A binder for the EH domain of PAN1, an actin cytoskeleton-regulatory complex protein from Kluyveromyces lactis, has to deal with two kinds of chemistry at once. The mostly helical site offers oily phenylalanine, leucine and methionine side chains, right beside lysines, aspartates and amides that are comfortable in water. Covering one kind without paying too much to dry out the other is the problem.

Target sequence: DQAKFEKLFRSVVTPGSNTITGDQCRNILVKSGLQPHQLAKIWTLSDTNKAGVLLFPEFALAMYLVNSVLQGDSIPYELDSRTKAEVSSF

Starting design, a 68-residue minibinder: SLERYFEARRRYAEARQAGASKEELEAIVREIRQAIEELKRSGEVDEPVILLYEALEYLIVPAVRNLN

A model of the two together, with the target as the first chain:
Amino acid sequence: DQAKFEKLFRSVVTPGSNTITGDQCRNILVKSGLQPHQLAKIWTLSDTNKAGVLLFPEFALAMYLVNSVLQGDSIPYELDSRTKAEVSSF
Amino acid sequence: SLERYFEARRRYAEARQAGASKEELEAIVREIRQAIEELKRSGEVDEPVILLYEALEYLIVPAVRNLN
Repeated sequence: DQAKFEKLFRSVVTPGSNTITGDQCRNILVKSGLQPHQLAKIWTLSDTNKAGVLLFPEFALAMYLVNSVLQGDSIPYELDSRTKAEVSSF
Repeated sequence: SLERYFEARRRYAEARQAGASKEELEAIVREIRQAIEELKRSGEVDEPVILLYEALEYLIVPAVRNLN
């Protein structure tokens, strides 16, 4: 249910904004318990448009990657083409 | 407490990687949920952190439900 991700996104971004900055994202995601190097990699993968900020679909991708690492999975070196297309289509 | 939350998340990751049963994984997810509720009651963390943990739990539940 994307409502939970949207509520989280809204709680972190500047009111009225539709993007989350790197500082905002790091400040909340560090609370997941992941290491800084893991969060940095996740940010790089999530910022698919190289914009320096994340739109909501990119933030949802970051959350998915955080969860994967928390479950003991590796962070992929790169996203597959299907995943990139899905994020970009938002 | 945060310690309880992170201990339960660590146990979940270890159990999943070890191939634990669906029932064992579900039990750990319940521990995670209980730890989140405890944090909400205690006020130990602010609301965005509670929302983070709830969103992460939301991602876990379908994965466990789909195991055979």

Every structure and outcome here is computed rather than measured. The binder meets the target with its first and third helices, and each step makes substitutions in the best binder so far, called the parent.

## Step 1: A ring's hydroxyl

Tyr12→Phe removes the hydroxyl from a helix 1 residue that rests against target Gln71. With this substitution, the complex is predicted to be about as stable as before, so the parent stays. Phenylalanine keeps the Gln71 contact, which suggests that the hydroxyl adds little.

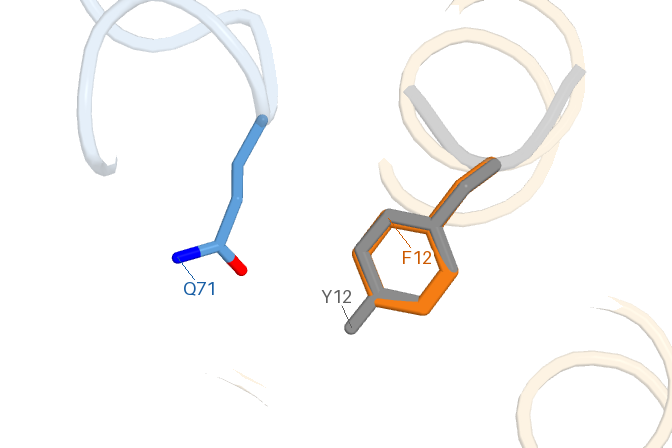
Tyr12→Phe beside target Gln71, with the old side chain gray, the new one orange and the target blue. The close-ups each come from a single predicted structure, whose polar contacts are dashed; the text counts only contacts that most of the models share.

## Step 2: An acid at position 51

Leu51→Asp changes a helix 3 residue lying against target Lys7 and Leu8. It comes with Tyr12→Phe, beside target Gln71, and with Ala8→Leu and Glu57→Ile, at positions without lasting target contact. This binder is modelled to engage about as tightly as the parent and is not kept. Asp51 retains both neighbours and forms a salt bridge to Lys7, while binder Gln17 loses its hydrogen bonds. Gains and losses may cancel.

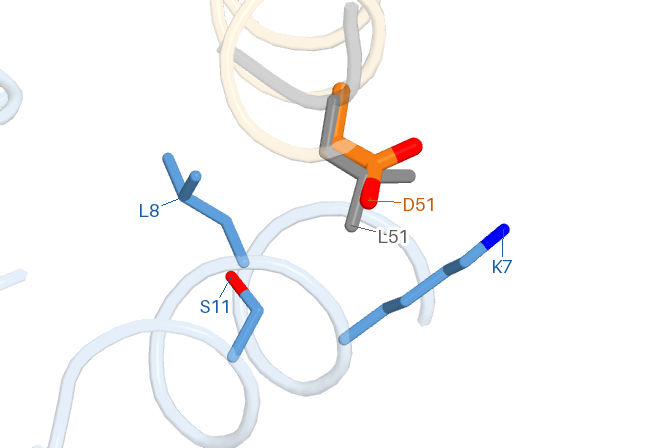
Leu51→Asp with target Lys7, Leu8 and Ser11.

## Step 3: Positions 40 and 49

Val49→Thr adds a hydroxyl where helix 3 touches target Lys31, and Lys40→Glu reverses a charge on helix 2, off the interface. The prediction is no gain, no loss, and the parent stands. Thr49 hydrogen-bonds to Lys31, while several hydrogen bonds from helix 1 come or go. An exposed hydrogen bond often just replaces one to water, which may be the case here.

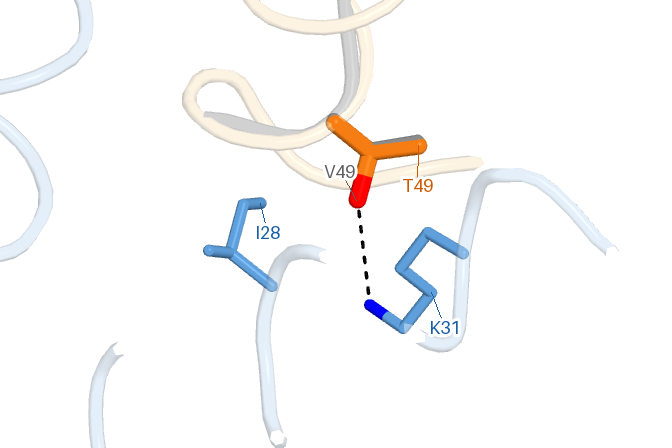
Val49→Thr with target Ile28 and Lys31.

## Step 4: Less polar side chains

The substitutions are Arg9→Ala, Gln17→Leu, Glu47→Trp and Tyr58→Phe. On helix 1, Arg9 hydrogen-bonds to target Asn67 and touches Leu70, while Gln17 bonds to target Asp73 and the Gln71 backbone. On helix 3, Glu47 grazes target Lys7, and Tyr58 lies against target Asp1 and Lys4.

The prediction places this variant far below the parent, with no reliable binding arrangement. Removing several polar groups while adding a bulky ring may be too disruptive, but no single substitution can be blamed.

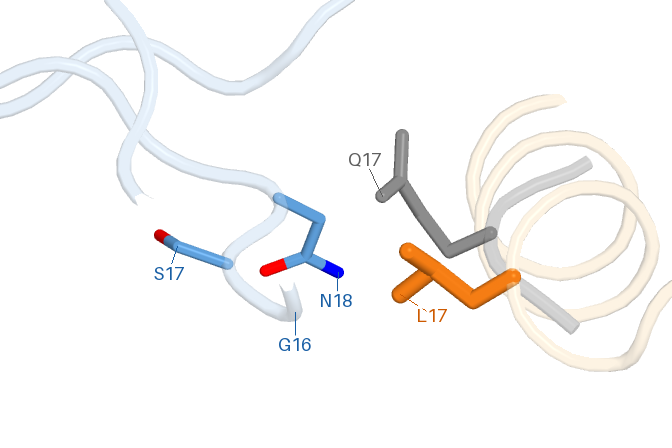
Gln17→Leu, with the old binder laid onto the new pose, near target Gly16, Ser17 and Asn18.

## Step 5: Moving an arginine

Phe6→Arg replaces a helix 1 ring resting on target Ser32 and Gly33, and Arg9→Leu replaces the partner of target Asn67 and Leu70. Predicted affinity stays about the same, and neither is carried forward. Leu9 still touches Leu70 but lacks the Asn67 hydrogen bond, and Arg6 sits near the similarly charged target Lys31. This end of helix 1 appears tolerant.

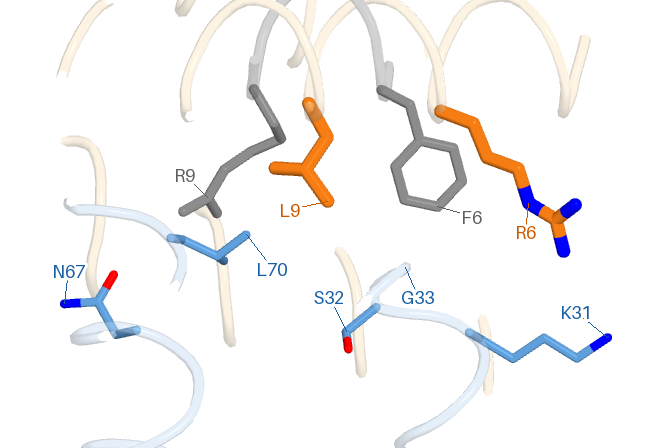
Arg9→Leu and Phe6→Arg with target Lys31, Ser32, Gly33, Asn67 and Leu70.

## Step 6: A charge at position 58

Tyr58→Arg swaps the ring against target Asp1 and Lys4 for a flexible cation. The change does not appreciably alter computed affinity, so the parent remains. Arg58 trades the ring's packing for a salt bridge to Asp1, implying that the aromatic ring is replaceable.

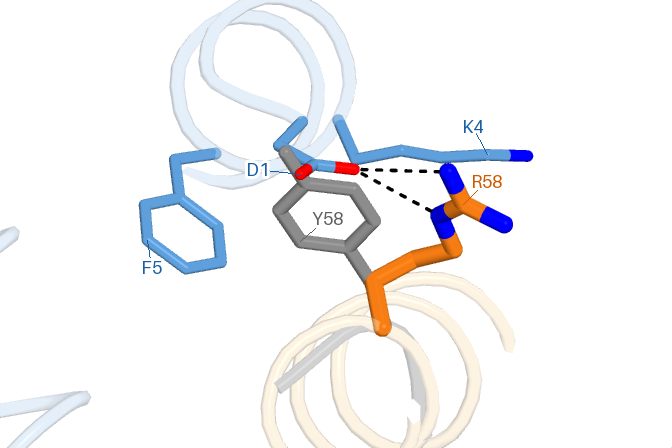
Tyr58→Arg with target Asp1, Lys4 and Phe5.

## Step 7: Across both contact helices

Ala13→Tyr and Gln17→Leu alter two partners of target Gln71, alongside Leu52→Asn and Leu59→Phe on helix 3. Binder Leu52 nestles among target Leu8, Ile28, Lys31, Ser32 and Met63, and binder Leu59 meets target Phe5 and Asn67.

With all four, the complex is expected to be far less stable, and the binder cannot be placed with confidence. Putting a polar amide in Leu52's largely oily surroundings is a plausible cause, though the two new rings could also crowd the interface.

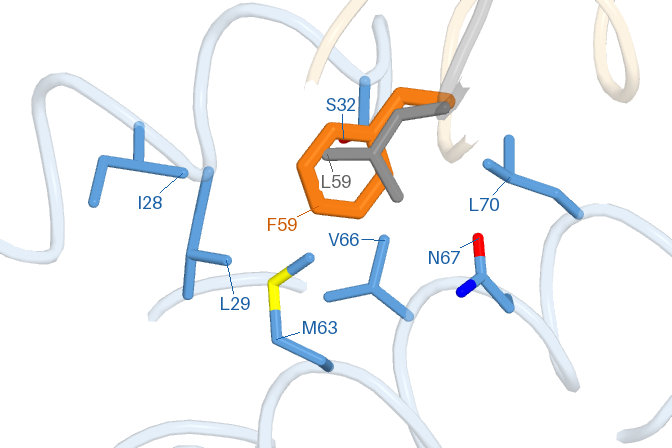
Leu59→Phe, with the old binder laid onto the new pose, near target Ile28, Leu29, Met63, Val66 and Leu70.

## Step 8: Positions 51 and 60

Leu51→Ile moves a branch point beside target Lys7 and Leu8, and Ile60→Asn changes a helix 3 residue that only brushes target Asn67 and Gln71. This binder is predicted to engage less tightly than the parent and is set aside. Ile51 keeps its neighbours and Asn60 hydrogen-bonds to both target amides, yet binder Phe6 leaves target Ser32 and Gly33, and binder Gln17 loses target Asp73. The contacts do not reveal which substitution is responsible.

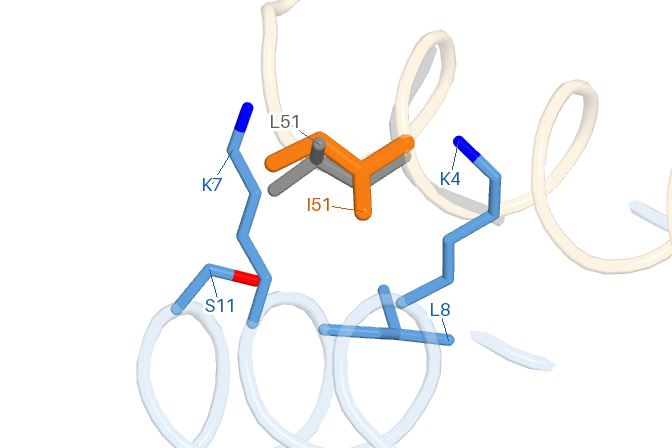
Leu51→Ile with target Lys4, Lys7, Leu8 and Ser11.

## Step 9: Redistributing bulk

Tyr58→Trp enlarges the ring against target Asp1 and Lys4, while Leu59→Ala shortens the side chain against target Phe5 and Asn67. The pair is dropped, as predicted binding is worse. Trp58 now reaches Phe5, but Ala59 no longer does, and binder Gln17 loses its contacts. A larger neighbour may be a poor replacement for a sizeable oily side chain at 59.

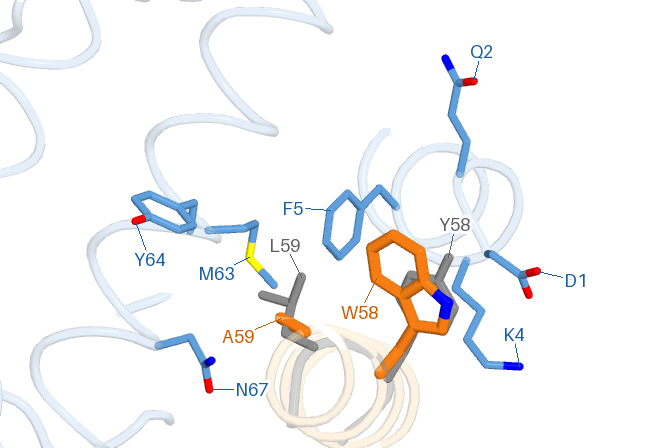
Tyr58→Trp and Leu59→Ala with target Asp1, Lys4, Phe5 and Asn67.

## Step 10: Four polar replacements

Arg9→Asn and Tyr58→His come with Leu51→Gln and Leu56→Thr. In the parent, Arg9 meets target Asn67 and Leu70, Tyr58 meets target Asp1 and Lys4, and Leu51 meets target Lys7 and Leu8. Leu56, on helix 3, touches target Met63, Val66, Asn67 and Leu70.

Modelling puts the variant far below the parent and finds no trustworthy fit. Losing two leucines from the binding face probably strips away too much hydrophobic surface, although the four effects cannot be separated.

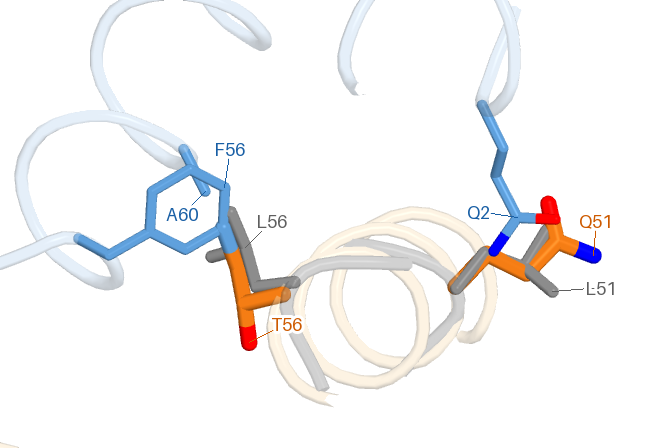
Leu56→Thr and Leu51→Gln, with the old binder laid onto the new pose, near target Gln2, Phe56 and Ala60.

## Step 11: Two shorter side chains

Arg9→Gln removes the charge beside target Asn67 and Leu70, and Tyr58→Ser removes the ring against target Asp1 and Lys4. Predicted affinity goes up, and this variant becomes the parent.

Gln9 merely grazes target Gln71, Ser58 touches only Lys4, and binder Arg16 and Gln17 give up contacts too. This sparser interface does not explain the gain, and the credit belongs to the pair.

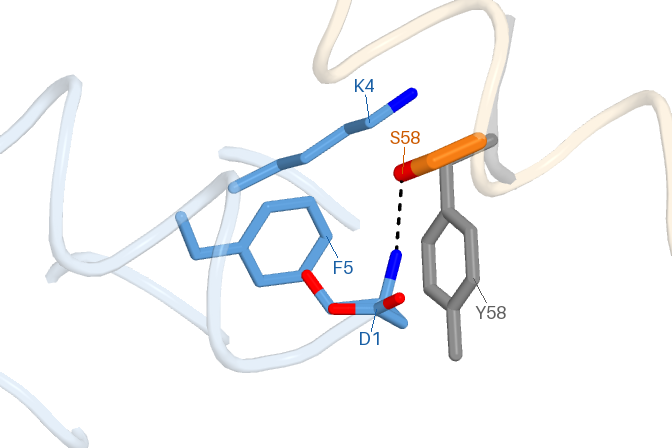
Tyr58→Ser with target Asp1, Lys4 and Phe5.

## Step 12: Positions 17, 49, 55 and 58

Ala55→Ile enlarges a helix 3 residue that touches only target Phe5. With it come Gln17→Leu, Val49→Gln and Ser58→Asp, at positions contacting the target's Gln71 backbone, Lys31 and Lys4, respectively. Together they decrease predicted affinity and are discarded.

Ile55 reaches target Lys4, Phe5, Leu8 and Met63, but binder Leu52 loses target Leu8, Ile28 and Ser32, so isoleucine may be propping the helix away. Leu17 also forfeits the backbone hydrogen bond, and Asp58 pairs with target Lys4 at the price of approaching the negative Asp1.

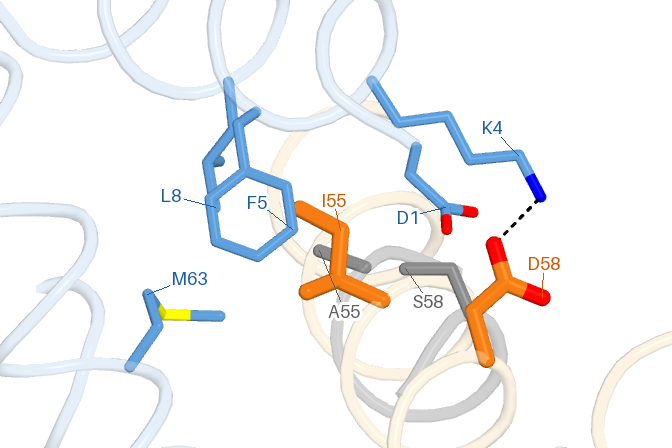
Ala55→Ile and Ser58→Asp with target Asp1, Lys4, Phe5, Leu8 and Met63.

## Step 13: One carbon fewer at 56

Leu56→Val trims a residue that, in this parent, touches target Met63, Asn67 and Leu70. With valine, the complex is predicted to be slightly more stable, making this the new parent. Val56 retains only Leu70, while binder Gln17 regains its hydrogen bond to target Asp73 and binder Ser58 reaches target Asp1. Perhaps the shorter, still oily side chain lets the binder settle a little more comfortably.

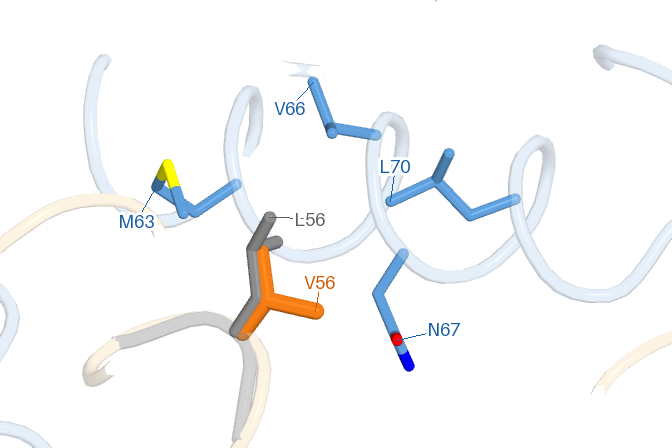
Leu56→Val with target Met63, Val66, Asn67 and Leu70.

## Step 14: Farther along helix 3

Leu59→Met changes the residue against target Phe5, Tyr64 and Asn67, and Ala63→Arg lengthens a binder residue with no consistent target contact. The result is expected to engage less tightly than the parent, which stays. Met59 gains target Met63 but loses Tyr64, and Arg63 hydrogen-bonds to target Gln71. Immobilising a long, charged side chain could cost more than that bond repays, but the contacts give no clear answer.

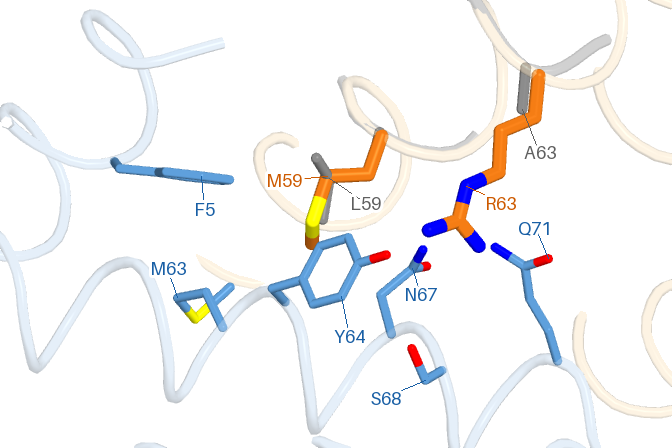
Leu59→Met and Ala63→Arg with target Phe5, Met63, Tyr64, Asn67 and Gln71.

## Step 15: On and off the interface

Ala55→Val and Leu59→Met alter two residues touching target Phe5, the latter also meeting target Tyr64 and Asn67. Glu3→Pro on helix 1 and Glu38→Asp on helix 2 lie off the interface. This variant is a keeper: it is predicted to bind better, and all four substitutions enter the parent.

Val55 contacts target Lys4, Phe5, Leu8 and Met63, as isoleucine did, but this time binder Leu52 holds its contacts. Met59 spans target Phe5, Met63, Tyr64 and Asn67. A compact branch and a flexible chain plausibly fill this oily patch together, though no substitution is isolated, and Met59 was also part of the weaker prediction in step 14.

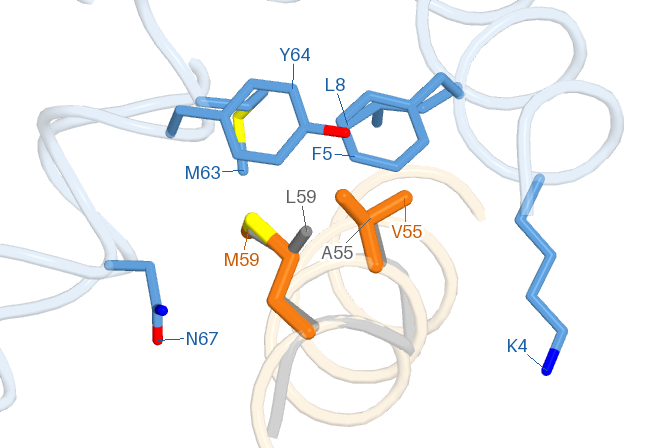
Leu59→Met and Ala55→Val with target Lys4, Phe5, Leu8, Met63, Tyr64 and Asn67.

## Step 16: An acid at position 55

Val55→Asp puts a carboxylate where valine meets target Lys4, Phe5, Leu8 and Met63. The calculation places it far below the parent, with no dependable picture of the complex. Here one substitution is responsible. Burying a charge among oily residues probably costs much more than the nearby lysine could repay.

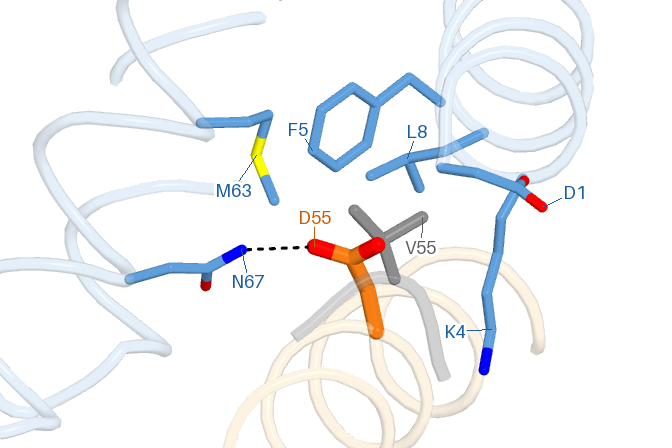
Val55→Asp with target Lys4, Phe5, Leu8 and Met63.

## Step 17: Positions 13, 17, 51 and 55

Ala13→Gln and Gln17→Tyr change two partners of target Gln71. Leu51→Gln changes the neighbour of target Lys7 and Leu8, and Val55→Ala shrinks the residue on the patch around target Phe5. Predicted affinity goes down sharply, so the parent stays.

Ala55 loses target Leu8 and Met63, although Gln51 keeps its neighbours. On helix 1, Gln13 shifts to target Leu70, and binder Phe6, Tyr12 and Tyr17 lose contacts. The damage may be spread across both helices.

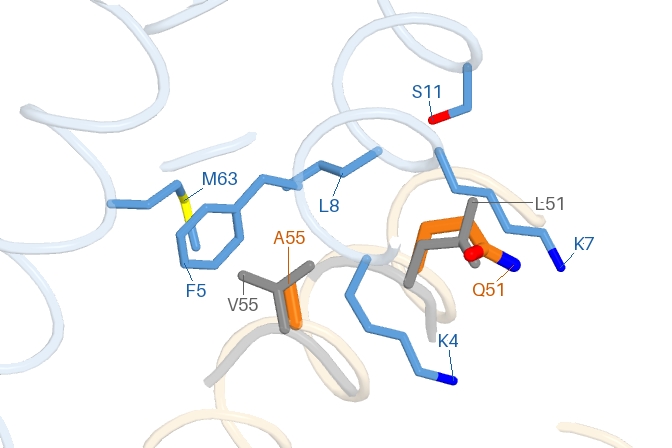
Val55→Ala and Leu51→Gln with target Lys4, Phe5, Lys7, Leu8 and Met63.

## Step 18: Threonine on its own

Val49→Thr returns alone, at the position touching target Lys31. It leaves computed affinity essentially unaltered and is not adopted. Threonine keeps the contact, now without the hydrogen bond seen in step 3. Its valine-like shape seems sufficient either way.

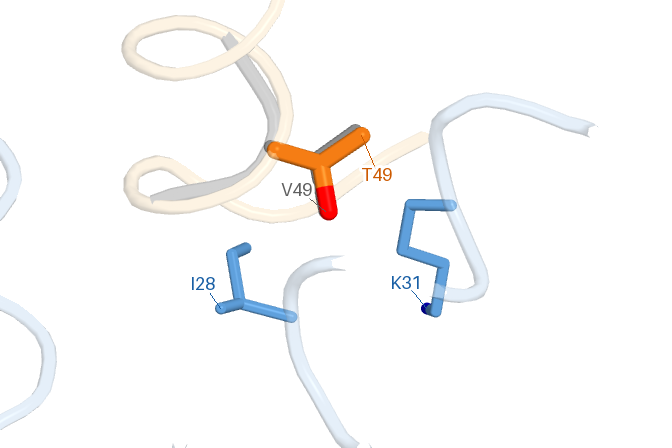
Val49→Thr with target Ile28 and Lys31.

## Step 19: Revisiting earlier residues

Val55→Ala and Met59→Leu restore the starting residues at two positions that touch target Phe5 and Met63. They come with Tyr12→Phe, beside target Gln71, and Glu26→Arg, off the interface on helix 2. With these substitutions the complex is predicted to be far less stable, and the parent is retained.

Both restored residues still touch Phe5 but lose Met63. Ala55 also loses target Lys4 and Leu8, Leu59 loses target Tyr64, and binder Val56 leaves target Leu70. New polar links to target Gln71 and Asp73 do not compensate. Since Tyr12→Phe was neutral alone, thinner packing at 55 and 59 is the likeliest cause, though Arg26 cannot be excluded.

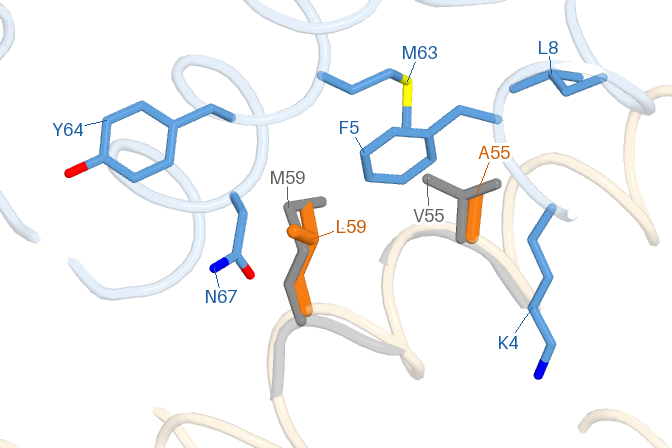
Met59→Leu and Val55→Ala with target Lys4, Phe5, Leu8, Met63, Tyr64 and Asn67.

## What this target wants

The best design is the one from step 15, predicted to bind far better than the start and with a confidently modelled interface. It carries Glu3→Pro, Arg9→Gln, Glu38→Asp, Ala55→Val, Leu56→Val, Tyr58→Ser and Leu59→Met.

Final sequence: SLPRYFEAQRRYAEARQAGASKEELEAIVREIRQAIEDLKRSGEVDEPVILLYEVVESMIVPAVRNLN

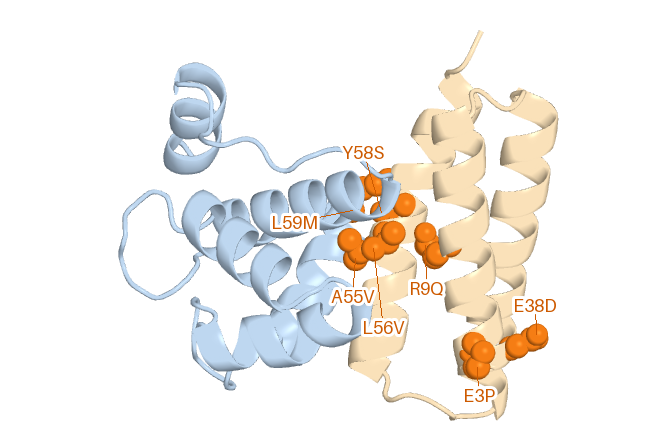
The final complex, with the target pale blue, the binder pale orange and side chains that differ from the start as orange spheres.

The predictions favor an interface carried by well-sized hydrophobic side chains on helix 3. Binder Leu52 sits among target Leu8, Ile28 and Met63, while a compact valine at 55 and a flexible methionine at 59 jointly cover target Phe5 and Met63. At binder position 56, beside target Leu70, valine is slightly preferred to leucine.

The edges look more permissive. Helix 1 meets target Gln71 through binder Tyr12, Ala13 and Gln17, and either tyrosine or phenylalanine serves at 12. Position 49 accepts valine or threonine, and the smaller, neutral Gln9 and Ser58 are favored as a pair.

The clearest thing to avoid is an acid at 55. Combined substitutions also argue, less directly, against polar residues at 52 and 56, alanine at 59, and either alanine or isoleucine in place of valine at 55. Extra hydrogen bonds and salt bridges at the rim repeatedly come without predicted gain, so the predictions favor fitting the oily centre first.